The nanobody in this design run covered a mostly helical surface of a DUF309 domain-containing protein from Nautiliaceae, where aromatic and aliphatic side chains lie among charged and polar ones. Every interface described here was generated by a model, and every effect on binding was predicted from those structures, not measured.

Target sequence, possibly one domain of the protein: MNEFEKYKQYIINGQYFEAHEVLEEVWQELRKTDDEIQWAYKGLINAAVAMELKKRKRKEEVYKMVWGNFEKYRKFYELSEEIKKTAEFAEKYKPF

Starting nanobody (VHH, 116 residues): QVQLVESGGGLVRTGGSLRLSCAASGSTVVIDTAKWYRQAPGLQREWIATIYFSGRVRYASSVEGRFTGSRENEETVYLYLNNLEPEDTAVYYCEVETFQDNPDYWGQGTQVTVSS

Predicted complex (target, then binder):
Amino acid sequence: MNEFEKYKQYIINGQYFEAHEVLEEVWQELRKTDDEIQWAYKGLINAAVAMELKKRKRKEEVYKMVWGNFEKYRKFYELSEEIKKTAEFAEKYKPF
Amino acid sequence: QVQLVESGGGLVRTGGSLRLSCAASGSTVVIDTAKWYRQAPGLQREWIATIYFSGRVRYASSVEGRFTGSRENEETVYLYLNNLEPEDTAVYYCEVETFQDNPDYWGQGTQVTVSS
Repeated sequence: MNEFEKYKQYIINGQYFEAHEVLEEVWQELRKTDDEIQWAYKGLINAAVAMELKKRKRKEEVYKMVWGNFEKYRKFYELSEEIKKTAEFAEKYKPF
Repeated sequence: QVQLVESGGGLVRTGGSLRLSCAASGSTVVIDTAKWYRQAPGLQREWIATIYFSGRVRYASSVEGRFTGSRENEETVYLYLNNLEPEDTAVYYCEVETFQDNPDYWGQGTQVTVSS
């Protein structure tokens, strides 16, 4: 399973922390480069973190702000069909 | 803008304890990873602990068993320094990676001095 399939499976299981970690590992290498795909990863990571913060019963304003970062990077989800579908999947789990 | 404020340093005797804190402020902030470092005069900066989003902590062997890291909340982490020795004398820094931004943030440091 690639990282996007793992991400989606973890989200289905309510394991939002694990979902963010799978992509975080790849993003840490990508952030050292000029590849704009890093922002797509950052966006998907923020979606999972927003879900996790709600699961942890944090203030709504906190996880709404984090979800806002997922929305901020929306244009980068078009960089691949796989990323686009992953972002559409994550949208279904918007925590508010 | 995120601002880091380290505090809790001071002068203590050998065997003493301190609690260092690293608080992020400026706006609503979520710390991803906080790392504690220290730097004694004339020496290279030494990594001593990493506090993850999960609350898990990894330690350098030099401090394991004596230092305890913890996460208070999304904006604040602590480092508990126990059984301090003169060799622990250093400026202690935290480096914070947030979910909102790419840049890592550093504090100005807090001085820990351990006397015999």

Residues are numbered sequentially along each chain, not by an antibody scheme, and all mutations are in the binder. Each variant was made from the best design so far and compared with it. The starting design had no reliably modelled placement on the target.

F53R, in CDR2, gave a poorer predicted binder. It exchanged an aromatic ring for a long, positively charged side chain. Neither version had a dependable pose, so no contact could explain the difference.

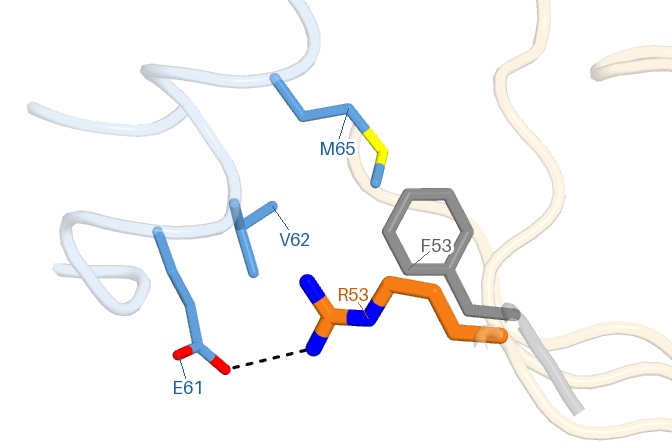
F53R near target Glu61, Val62 and Met65, with the old binder laid onto the new pose; close-ups show the old side chain gray, the new one orange and target residues blue. Each close-up shows one of several predicted models, with close polar atoms joined by dashes; only those that persist from model to model count as bonds in the text.

With F99Y, in CDR3, the nanobody was a poorer predicted binder. Tyrosine adds a polar hydroxyl to the ring, but the placement stayed uncertain and the surroundings of that group could not be judged.

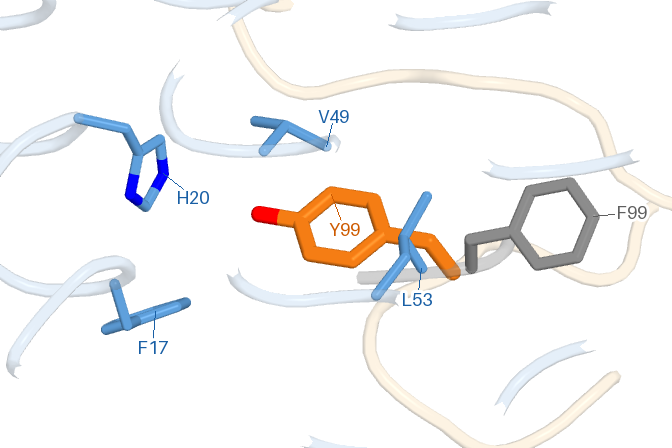
F99Y near target Phe17, His20, Val49 and Leu53, with the old binder laid onto the new pose.

D32E+S54R+F99L+D101N, spread over all three CDRs, made a poorer predicted binder. The set shifted the charge in the positive direction and removed an aromatic ring. No trustworthy interface emerged, and the starting design was kept.

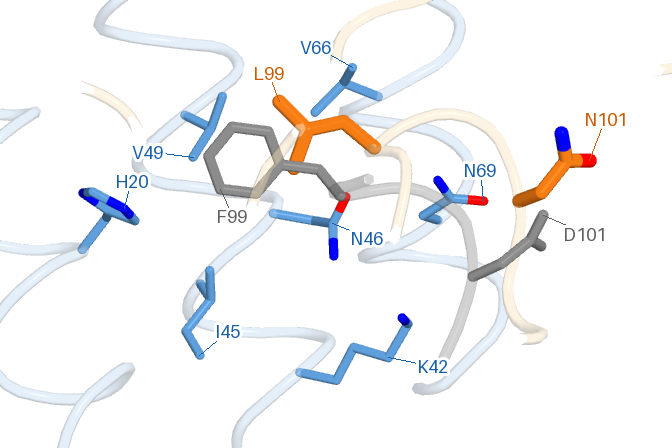
F99L and D101N near target His20, Lys42, Ile45, Asn46 and Val49.

P103N, in CDR3, produced a better predicted binder and was carried forward. The complex now had a credible pose, although Asn103 itself only brushed target Arg31. Proline restricts the backbone, so replacing it may have let the loop adopt a shape suited to the target.

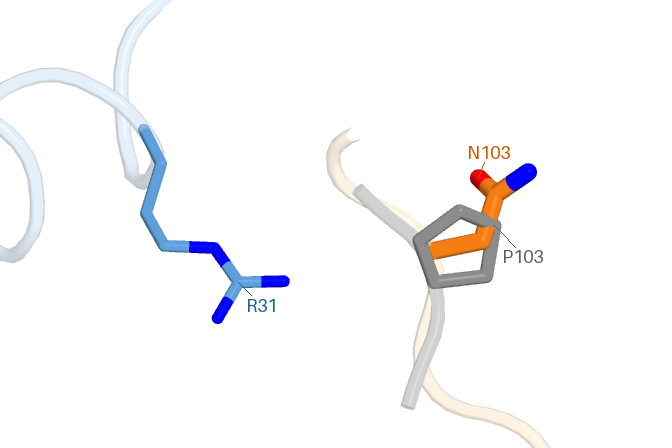
P103N beside target Arg31.

N102A, next door, was about as good a predicted binder as the best design so far, and was not adopted. Asn102 had hydrogen-bonded to target Trp27 and Gln38. Alanine lost those bonds but still lay against target Trp27 and Trp39 and kept a backbone hydrogen bond to target Arg31. The side-chain bonds apparently added little.

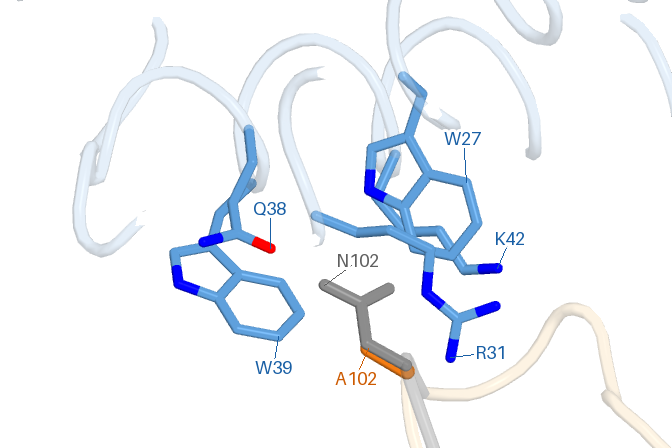
N102A among target Trp27, Arg31, Gln38 and Trp39.

The CDR1 variant V30I was a poorer predicted binder. Val30 had rested against target Val66, and with isoleucine the pose became unreliable. Both side chains are hydrophobic and branched, so the extra carbon may have been more than the spot could hold.

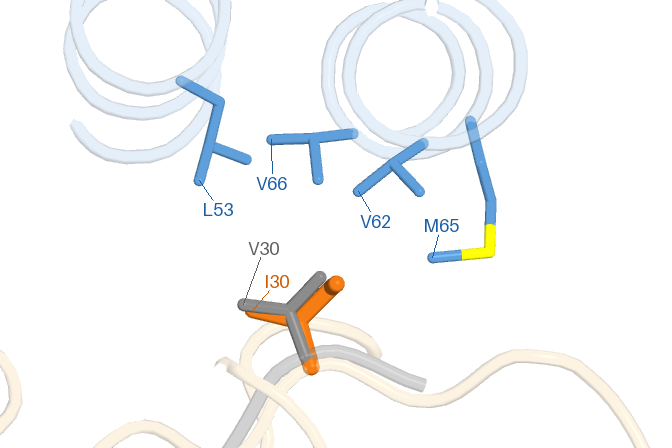
V30I near target Leu53, Val62, Met65 and Val66.

N102D yielded a poorer predicted binder. The asparagine's contacts with target Trp27, Arg31, Gln38 and Trp39 gave way to an uncertain placement. Aspartate has nearly the same shape, which suggests that a negative charge was costly to tuck against the target's tryptophans.

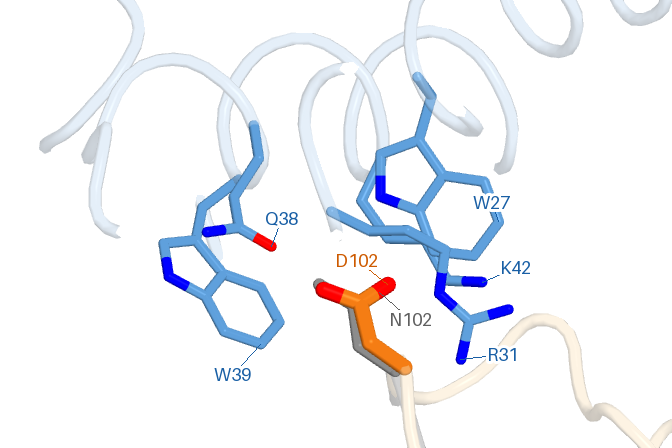
N102D near target Trp27, Arg31, Gln38 and Trp39, with the variant laid onto the earlier design's pose.

Combining V29A+F53M+F99W+N102P resulted in a far poorer predicted binder. Val29 had only grazed target Met65, but Phe53 had packed against target Phe17, His20 and Val49, and Phe99 against target His20, Ile45 and Val49. Reshaping both aromatic contacts while stiffening CDR3 with proline could explain why the model no longer settled on a pose, though no single mutation could be blamed.

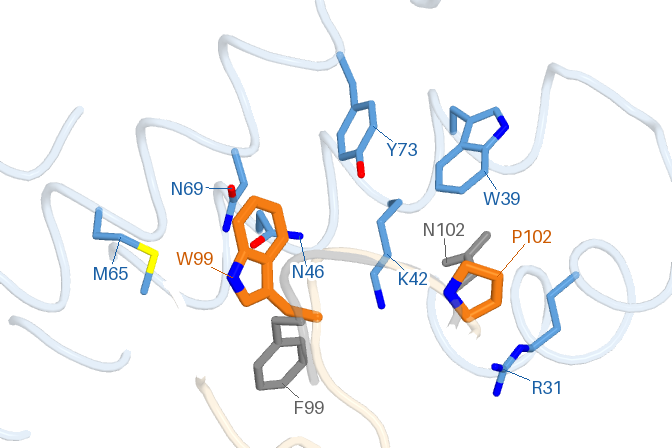
F99W and N102P near target Arg31, Trp39, Lys42 and Asn46, with the variant laid onto the earlier design's pose.

T28G, in CDR1, was a better predicted binder and became the best design so far. Thr28 had leaned on target Met65, whereas glycine made only light contact with target Met65, Val66 and Asn69. Added backbone freedom or relief from crowding may have helped the loop settle.

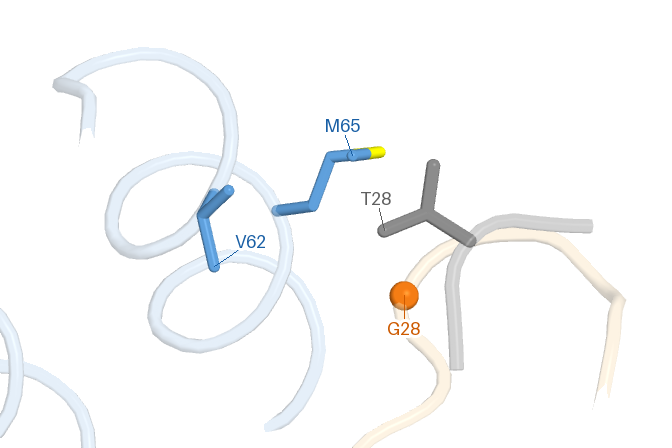
T28G beside target Val62 and Met65.

S54Y, in CDR2, gave a better predicted binder and was kept. Ser54 had sat against target Phe17, while the tyrosine packed on target Arg56, a common pairing for an aromatic ring. The binder's own Arg56 also gained a salt bridge to target Glu21. These gains presumably outweighed a lost hydrogen bond between the binder's Phe99 backbone and target Lys42.

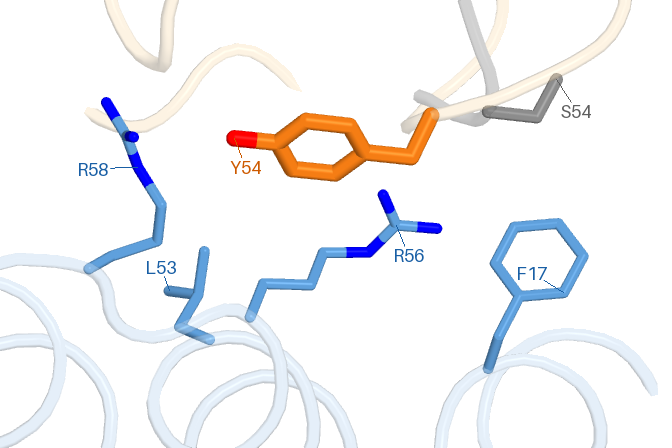
S54Y near target Phe17, Leu53, Arg56 and Arg58.

With T33I+Y54G+E97Q+N102S, the design was a better predicted binder, and the whole set was carried forward. In CDR3, Glu97 had formed a salt bridge with target Arg31 but sat close to the like-charged target Glu24. Glutamine shed both interactions and kept the hydrogen bond to target Gln28.

Ile33, in CDR1, lightly touched target Glu24 and Gln28, where threonine had made no steady contact. Gly54 gave up the tyrosine's packing and just skimmed target Phe17 and Arg56. Ser102 retained only the contact with target Trp39 and the backbone bond to target Arg31. Relief of charge repulsion was a plausible contributor, but no mutation was tested alone.

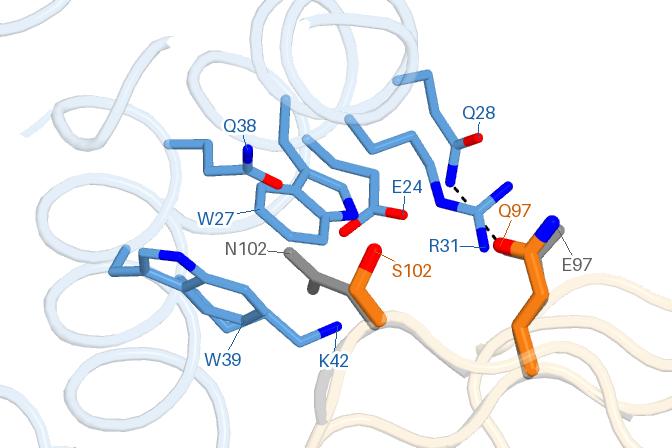
N102S and E97Q among target Glu24, Trp27, Gln28, Arg31 and Trp39.

S102T made a poorer predicted binder. Threonine kept the serine's contacts and added packing on target Trp27, so the contacts did not explain the result. Its branch close to the backbone may have been awkward in this loop.

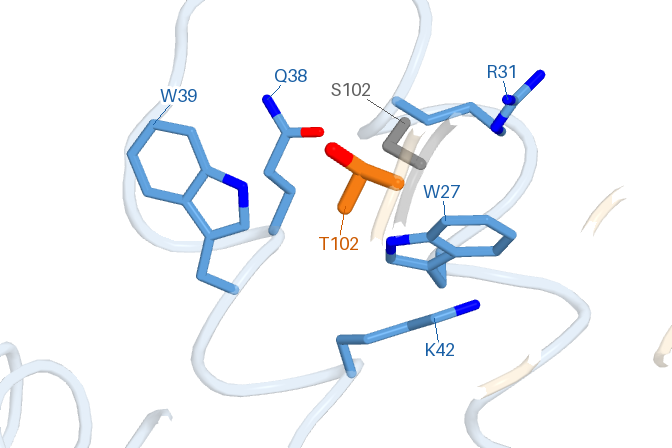
S102T among target Trp27, Arg31, Gln38 and Trp39.

V30A was a far poorer predicted binder. Alanine hardly reached target Val66, against which valine had packed. Elsewhere, binder Gln97 gained packing on target Arg31 and binder Ser102 a hydrogen bond to target Gln38, evidently without compensating. Together with V30I, this suggested a hydrophobic spot closely matched to valine.

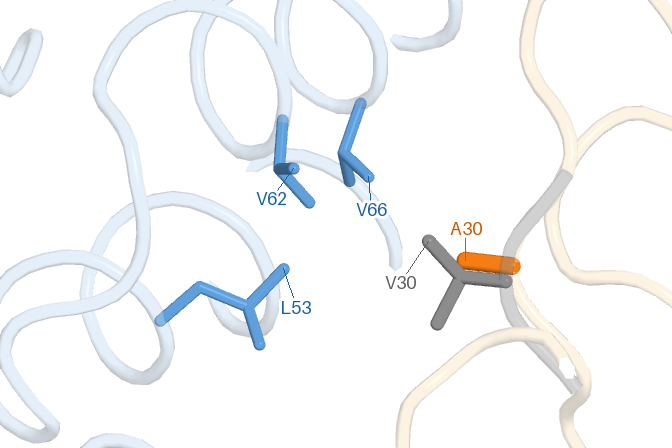
V30A near target Leu53, Val62 and Val66.

F53L+N103L produced a far poorer predicted binder. Leucine at 53 still met target Phe17 and Val49 but lost the ring's contacts with target His20 and Leu53, and binder Phe99 also came away from target His20. Position 103 brushed target Arg31 as before. The thinner hydrophobic cluster was the likelier cause, although the mutations were not separated.

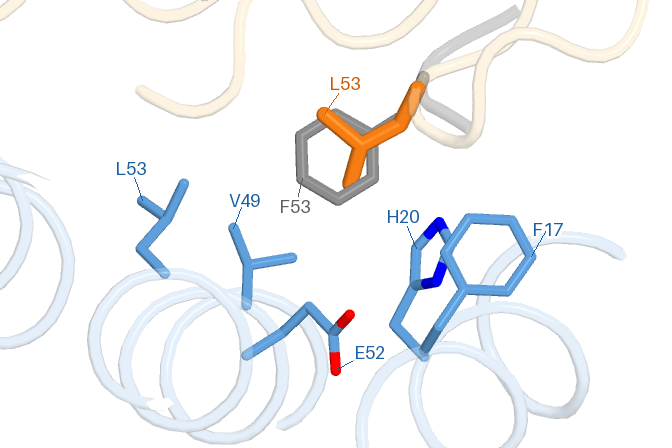
F53L among target Phe17, His20, Val49 and Leu53.

T98I+S102A, both in CDR3, yielded a better predicted binder and became the best design so far. Ile98 kept the threonine's backbone hydrogen bond to target Lys42 and showed no new contact. Ala102 added packing on target Trp27 while holding on to target Trp39 and Arg31. A small nonpolar side chain may suit the tryptophans, but the gain could have come from either mutation.

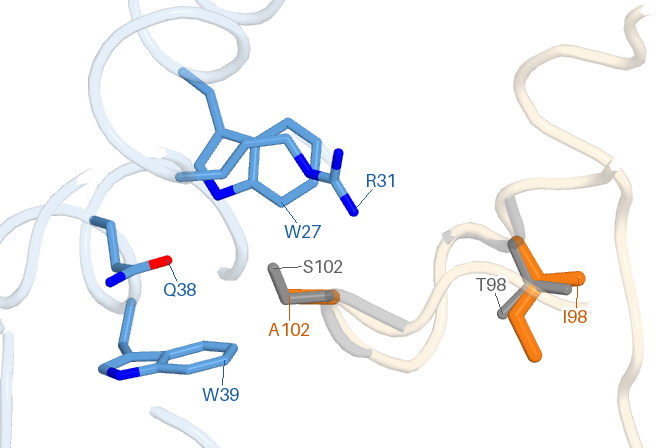
S102A and T98I with target Trp27, Arg31, Gln38 and Trp39.

The variant F53M+Q97N+F99H+D104Y was a far poorer predicted binder. It replaced both phenylalanines of the hydrophobic cluster, shortened the side chain that bonded to target Gln28, and removed the CDR3 aspartate that formed a salt bridge with target Arg31. No dependable pose remained, and any of these changes could have contributed.

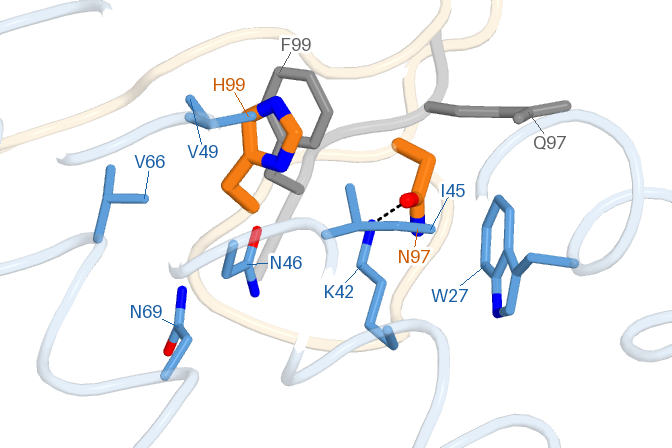
F99H and Q97N near target Trp27, Lys42, Ile45, Asn46 and Val49.

G54Q gave a poorer predicted binder. Glutamine packed on target Phe17, where glycine had only skimmed that residue and target Arg56. The contacts offered no clear reason, and bulk alone was an unlikely one, since tyrosine had earlier outperformed serine here.

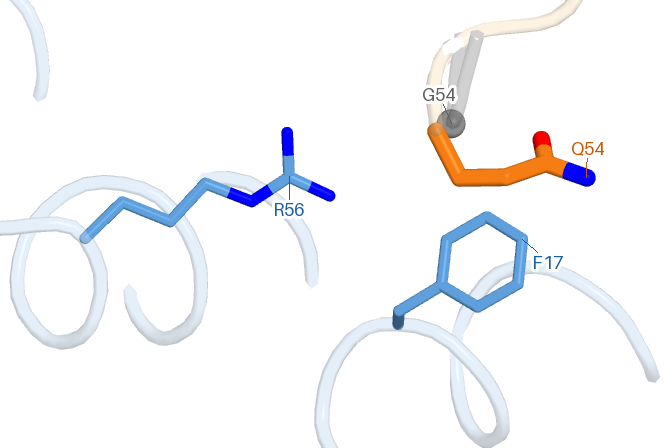
G54Q beside target Phe17 and Arg56.

Restoring the original residue with A102N made a poorer predicted binder. Asparagine regained its hydrogen bonds to target Trp27 and Gln38 and kept the alanine's other contacts. The same two residues had been about level in an earlier design, so those bonds seemed at best to repay the cost of taking a polar group out of water.

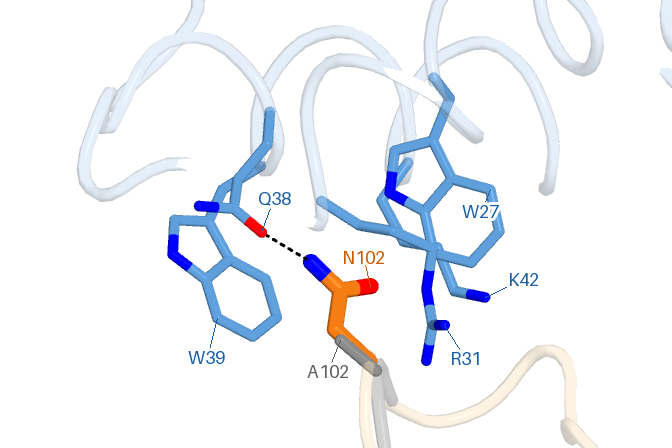
A102N among target Trp27, Arg31, Gln38 and Trp39.

S27E, in CDR1, was neither a better nor a poorer predicted binder to any clear degree, and serine was retained. Glutamate packed on target Met65, which serine had only grazed, but the extra contact seemed to matter little.

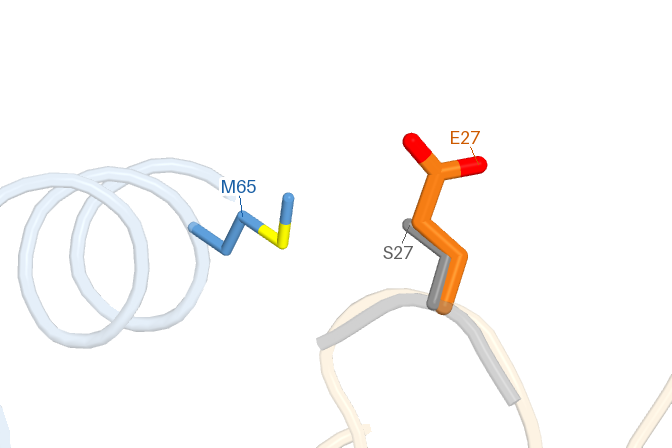
S27E beside target Met65.

The best design overall was the one reached with T98I+S102A. It differed from the start by T28G+T33I+S54G+E97Q+T98I+N102A+P103N and was a far better predicted binder, with a confidently modelled interface.

Final sequence: QVQLVESGGGLVRTGGSLRLSCAASGSGVVIDIAKWYRQAPGLQREWIATIYFGGRVRYASSVEGRFTGSRENEETVYLYLNNLEPEDTAVYYCEVQIFQDANDYWGQGTQVTVSS

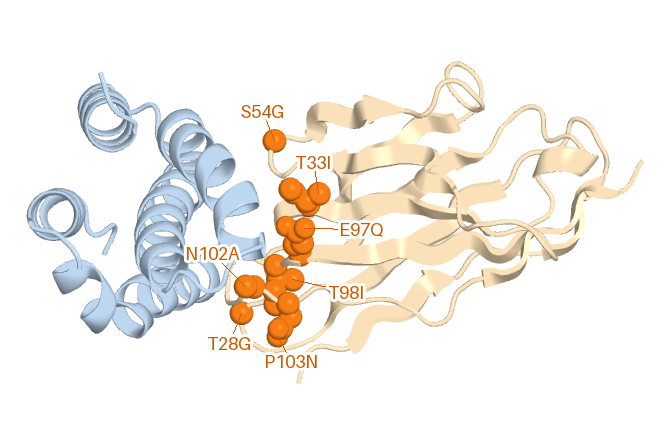
The whole final complex, with the target pale blue, the binder pale orange and the side chains that differ from the start as orange spheres.

The predictions favored a hydrophobic core of binder Phe53 and Phe99 over target Phe17, His20, Ile45 and Val49. Every variant that replaced either ring was a poorer predicted binder, although the only single substitutions came before there was a reliable pose. Against target Val66, valine at binder position 30 did better than both a larger and a smaller side chain.

CDR3 supplied much of the rest through backbone hydrogen bonds: Ile98, Phe99 and Asp101 to target Lys42, Phe99 to target Asn46, Gln100 to target Lys72 and Tyr73, and Ala102 to target Arg31. The favored design had a small nonpolar residue at 102 against target Trp27 and Trp39, and a neutral amide at 97 for target Gln28. Binder Asp104 paired with target Arg31, and framework Glu74 packed on target Leu53 and formed a salt bridge with target Arg58, though neither acid was tested alone. Binder Asp32 remained near the like-charged target Glu24.

The predictions also favored glycine at binder position 28 and asparagine over proline at 103, perhaps for the loop shapes they allowed. They argued against aspartate or threonine at 102, glutamine at 54, and assuming that an added contact or hydrogen bond would improve a design.